Side-chain choices for a nanobody against toxin YoeB

The target is toxin YoeB: MKITFVPNGWEDYVYWQTTDRKILKKINQLIDDITRDDPFTGIGKPEPLRHHLSGAWSRRINDEHRLVYLVSDDNLVILSARYHYDP

The starting nanobody, numbered sequentially along its chain, is: EVQLVESGGGLVQPGGSLTLSCAASGFTGSFDLMAWYRQAPGKKRELVAGISKDGITFYMDSVKGRFTISRDNAKNSVYLQMNSLRAEDTAVYYCAAFLVRRGRFYDYWGQGTLVTVSS

Folding the sequences together gives this model.
Amino acid sequence: MKITFVPNGWEDYVYWQTTDRKILKKINQLIDDITRDDPFTGIGKPEPLRHHLSGAWSRRINDEHRLVYLVSDDNLVILSARYHYDP
Amino acid sequence: EVQLVESGGGLVQPGGSLTLSCAASGFTGSFDLMAWYRQAPGKKRELVAGISKDGITFYMDSVKGRFTISRDNAKNSVYLQMNSLRAEDTAVYYCAAFLVRRGRFYDYWGQGTLVTVSS
Repeated sequence: MKITFVPNGWEDYVYWQTTDRKILKKINQLIDDITRDDPFTGIGKPEPLRHHLSGAWSRRINDEHRLVYLVSDDNLVILSARYHYDP
Repeated sequence: EVQLVESGGGLVQPGGSLTLSCAASGFTGSFDLMAWYRQAPGKKRELVAGISKDGITFYMDSVKGRFTISRDNAKNSVYLQMNSLRAEDTAVYYCAAFLVRRGRFYDYWGQGTLVTVSS
């Protein structure tokens, strides 16, 4: 599965590289789980977004932060990896 | 002010085809995502197809193989080619555009264009 970061998603990923390696490790675990089998079941309580950007999904990084993503066939698009957007 | 204007809706027989177009004005950059949603009477609005600025496409299962989304970033326009139309495709179709920024999703919506598939 190809992994693509939109600019915001890449900025969030880079932010964690220098700020909190535990959070970065969690993000990597979530990405691995999304790409391993079913992108919509697994760790981090996968939830579809309902209000904005319907069709996207989120997984919990921790209480404060979410990984927000879209999946199309062989592509995983990371939209955000920081903050908690209201689904 | 960002405005999205849809066109191309109408009445078509089952098995027919339509092309929906949407042009965005009032924005000089490229949207991170552009999409078509639809809403049939008494139902929730649902994502039909989406396309990223890099050309990655997303389709709901029931339209895969029948609908094709495309975009022209220079014109800030998005298109939906709808083939093999069925009665259940009858809905108001909405163009949407999205920007993902630090801490916020910005969404912009058109007013909708009606597609009726009927004998």

All structures and all effects of sequence changes described here are predicted by computation, not measured.

The first variant makes the replacement I56S in the binder's CDR2, and predicted affinity increases. Isoleucine rests against target T4, N75 and V77, whereas serine only grazes T4. The binder shifts: its L47 gains a backbone hydrogen bond to target S72 and its S52 meets target V6, while its K64 loses a salt bridge to target D73. The smaller side chain may let the binder settle more comfortably. I56S is carried forward.

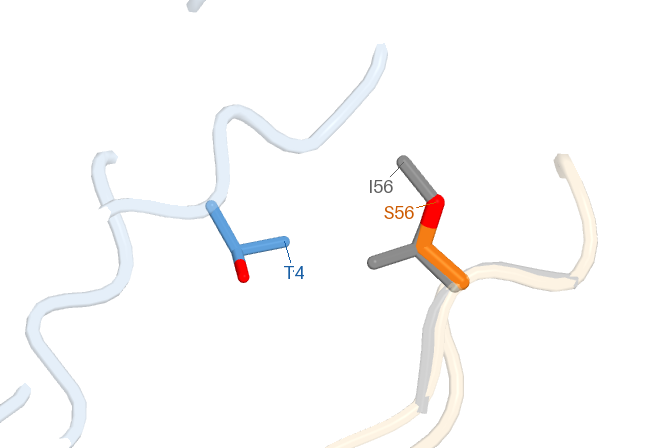
I56S near target T4, with the old binder laid onto the new pose, the old side chain gray, the new one orange and the target residue blue. These views use one predicted model apiece and draw its polar contacts as dashes; the description keeps to bonds found in a majority of the models.

F105L, in CDR3, is computed to be strongly unfavorable. Phenylalanine lies against target L49, L79 and Y85, and with leucine the model finds no reliable placement for the binder. This design seems to depend on the ring to fill that hydrophobic patch.

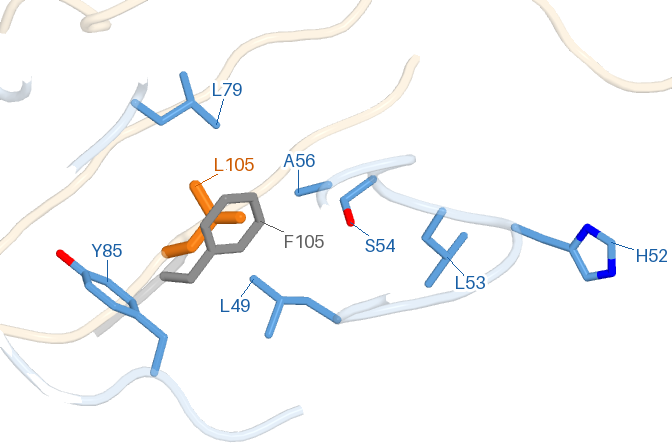
F105L among target residues including L49, L79 and Y85.

With S52R, in CDR2, predicted affinity decreases sharply. Serine sits against target V6, while the arginine variant has no dependable pose. A long, charged side chain is probably hard to accommodate beside this valine.

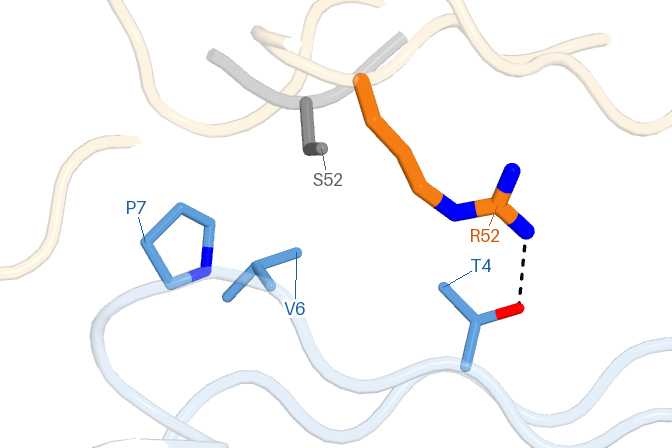
S52R beside target T4, V6 and P7.

The next variant combines D32K and L33R in CDR1 with Y59H in CDR2, and is much less likely to bind, by the model. Beforehand, binder D32 brushes target V6 and N8, binder L33 brushes target L70 and L79, and the backbone of binder Y59 bonds to target N75. Afterward, the placement is uncertain. Charge near the target leucines is a plausible problem, but the three replacements cannot be separated.

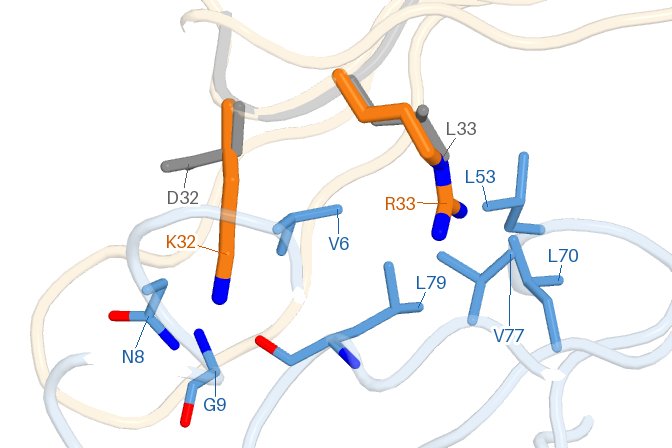
L33R and D32K near target V6, N8, L70 and L79, with the variant laid onto the earlier pose.

Y59F together with R102E and R104K in CDR3 is expected to hurt. Each position keeps its contact: 59 its backbone hydrogen bond to target N75, 102 its packing against target Y83, and 104 its light touch on target Y85. The pose shifts, however, and binder Y37 loses its hydrogen bond and packing with target S54. The cost may therefore arise away from the replaced residues.

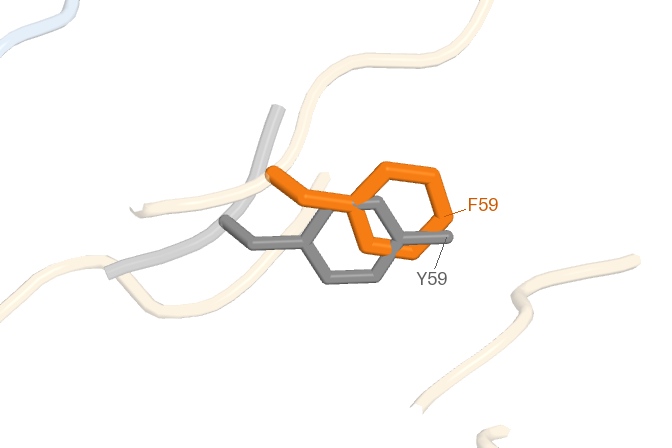
Y59F, with no target residue close enough to be drawn.

V100T, in CDR3, is predicted to be harmful. Valine contacts target N8, but threonine lies against target S72 and D73 because the binder adopts a different pose. The two side chains are similar in shape, so the added polarity may be what disfavors the earlier arrangement.

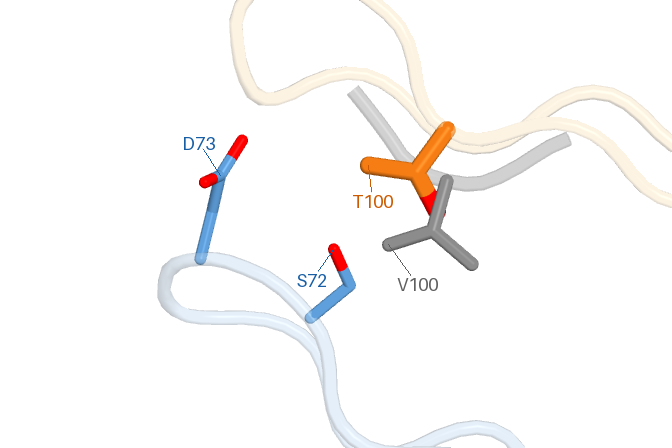
V100T with target S72 and D73, the old binder laid onto the new pose.

For F105W, predicted affinity decreases greatly. Tryptophan meets the same target residues as phenylalanine, L49, L79 and Y85, while binder R102 loses contact with target Y83. The larger ring may nudge the loop, though the contacts hardly explain so large an effect.

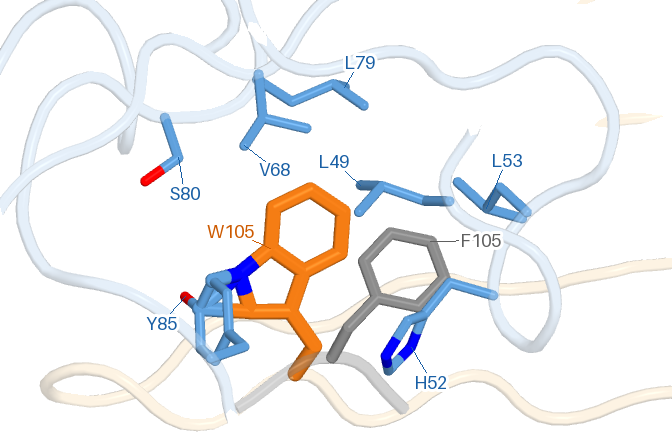
F105W among target residues including L49, L79 and Y85.

F98Y, in CDR3, is computed to be strongly favorable. Phenylalanine leans on target L53; tyrosine lies against target L70 and hydrogen-bonds to the backbone of target S54. Binder Y37 gives up its contacts with that serine, but binder D107 and W109 now meet it, and binder R45 reaches target L53. The added hydroxyl likely anchors the ring while preserving hydrophobic packing. The best design so far now carries I56S and F98Y.

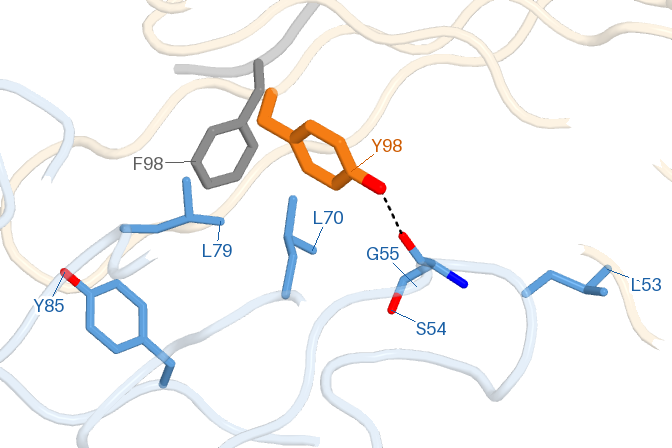
F98Y with target L53, S54 and L70 among the surrounding residues.

On this new background, F105L is expected to hurt. Phenylalanine here contacts target L49, R50, A56, V68 and Y85, and its backbone bonds to R50. Leucine reaches only target L79 and Y85 and lacks that bond, while binder D61 loses its packing against target D73. In this setting, leucine appears to cover the patch less well.

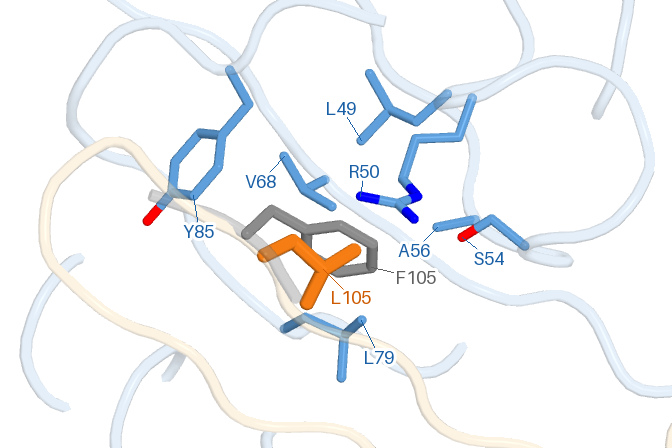
F105L near target L49, R50, V68, L79 and Y85.

S52F makes the nanobody much less likely to bind, by the model. Where serine touches target V6 alone, the ring also reaches target T4 and V77. Yet binder L33, L47 and K53 lose their respective contacts with target L79, L70 and P7. As with arginine, bulk is the likely difficulty, here apparently prying neighboring residues away.

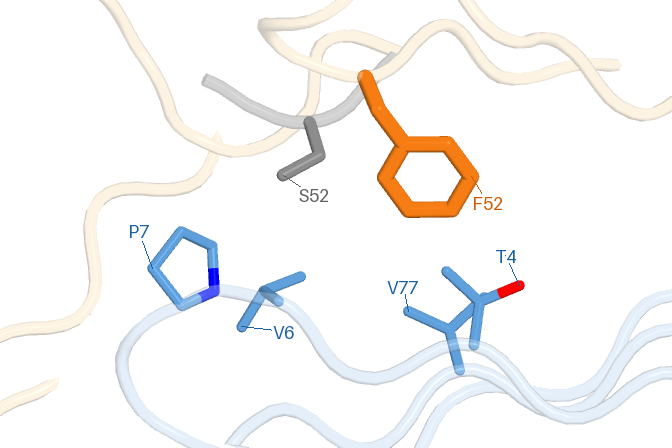
S52F beside target T4, V6, P7 and V77.

R104Y is predicted to be harmless, with affinity about unchanged. Both side chains only skim target Y85, which suggests that this position contributes little. The replacement is not kept.

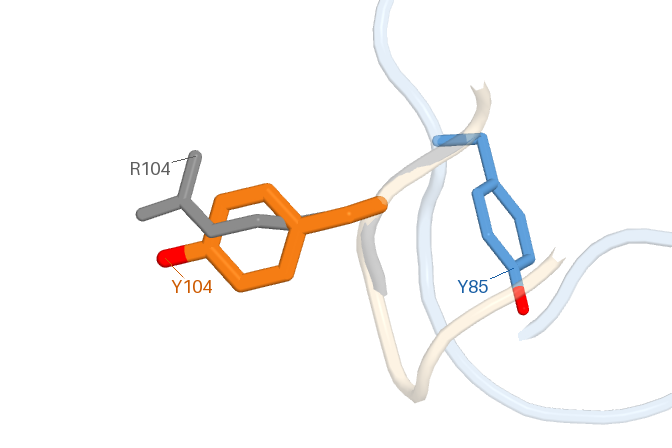
R104Y beside target Y85.

Combining S52Y with G103Q and D107H in CDR3 is computed to be very unfavorable. In the best design so far, binder S52 touches target V6, binder G103 grazes target Y83, H84 and Y85, and binder D107 forms a salt bridge with target R50. The variant cannot be placed reliably. Bulk at 52, reduced flexibility at 103 and the missing negative charge at 107 could each contribute.

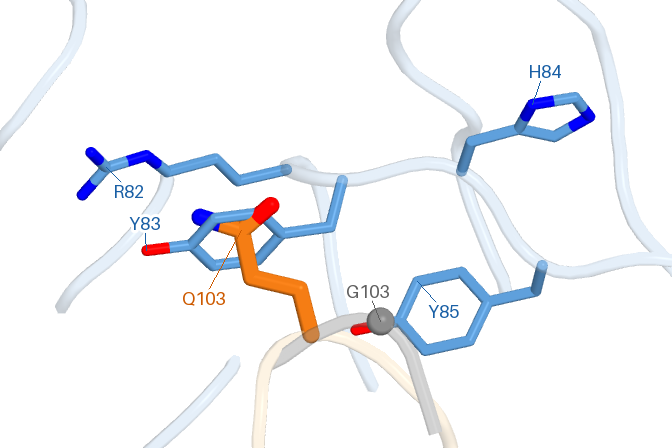
G103Q near target R82, Y83, H84 and Y85, with the variant laid onto the earlier pose.

With V100T, R102K and D107R together, predicted affinity decreases steeply. Position 100 keeps target N8 but loses Y85, and position 102 loosens from target Y83. Arginine at 107 exchanges the salt bridge to target R50 for hydrogen bonds to the backbone of target H52 and S54. These new bonds apparently do not repay the losses, although no single replacement can be blamed.

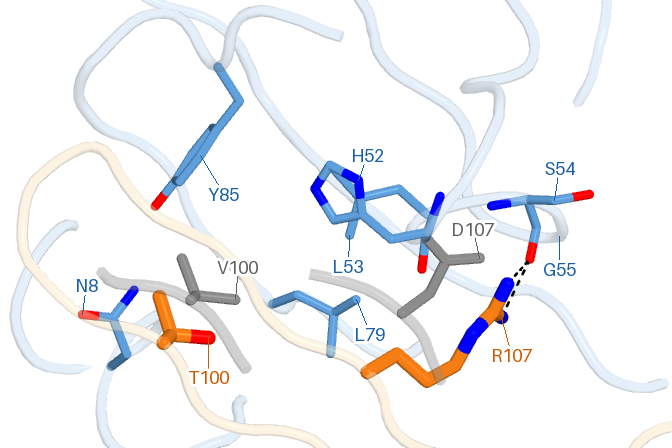
D107R and V100T with target residues including N8, H52, S54 and Y85.

A variant joining S52A and K53V in CDR2 with F105L is predicted to be helpful. Alanine keeps the contact with target V6 and valine the one with target P7, so nonpolar side chains now face these nonpolar partners. Binder L33 also reaches target V6. Leucine at 105 contacts target L49, R50 and Y85, this time retaining the backbone bond to R50. Since F105L alone is unfavorable on the same background, the CDR2 pair probably offsets or accommodates it. All three replacements are carried forward.

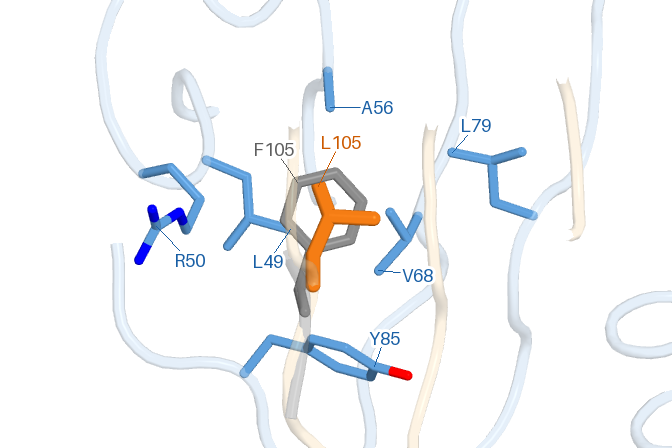
F105L surrounded by target residues including L49, R50 and Y85.

Y98T is expected to hurt badly. Tyrosine's bond to the backbone of target S54 and its packing against target L70 disappear, and threonine makes no lasting contact. Binder Y37 returns to target S54, but binder L33 loses target V6 and L79, and binder L47 loses target L70. Threonine also has a hydroxyl, but is presumably too short to reach.

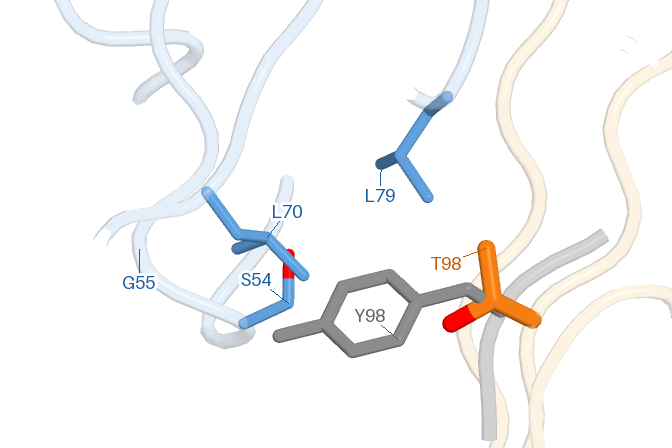
Y98T near target S54, G55, L70 and L79.

V100Y is predicted to be very harmful. Tyrosine keeps valine's contact with target N8, trades target Y85 for S80, and hydrogen-bonds to the backbone of target R82. Binder R104 gains packing against target Y85, while binder R102 leaves target Y83. Taken with threonine, this suggests that the site suits a small, nonpolar side chain.

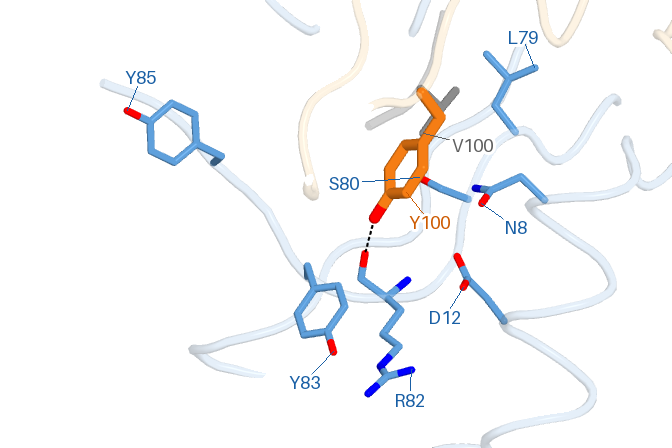
V100Y among target residues including N8, S80, R82 and Y85.

The best design overall carries S52A, K53V, I56S, F98Y and F105L, and its predicted affinity is far above that of the start: EVQLVESGGGLVQPGGSLTLSCAASGFTGSFDLMAWYRQAPGKKRELVAGIAVDGSTFYMDSVKGRFTISRDNAKNSVYLQMNSLRAEDTAVYYCAAYLVRRGRLYDYWGQGTLVTVSS

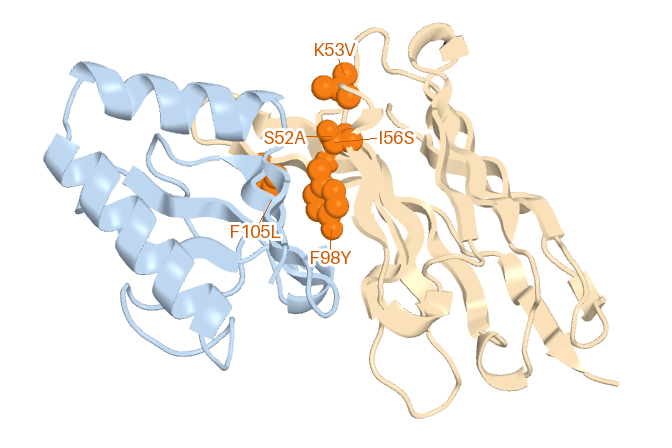
The whole final complex, with the target pale blue, the binder pale orange and side chains that differ from the start as orange spheres.

The predictions favor a binder that covers the target's hydrophobic strand residues and makes polar contacts with the adjoining surface. In CDR3, they favor tyrosine at 98, spanning target L70 and the S54 backbone, and valine at 100, against target N8 and Y85. Position 105 needs a hydrophobic side chain against target L49 and Y85: phenylalanine serves, while leucine succeeds only alongside S52A and K53V. Aspartate at 107 pairs with target R50, although its contribution is never isolated.

In CDR2, the predictions favor small residues at 52 and 56, and accept valine at 53 against target P7. Binder L33, L47 and F58 complete the hydrophobic cover, with backbone hydrogen bonds from binder L47 and Y59 to target S72 and N75. The replacements to avoid, by the model, are bulky residues at 52, a short side chain at 98, threonine or tyrosine at 100, and tryptophan at 105. Extra contacts at one position are not expected to help if they come at the expense of the surrounding fit.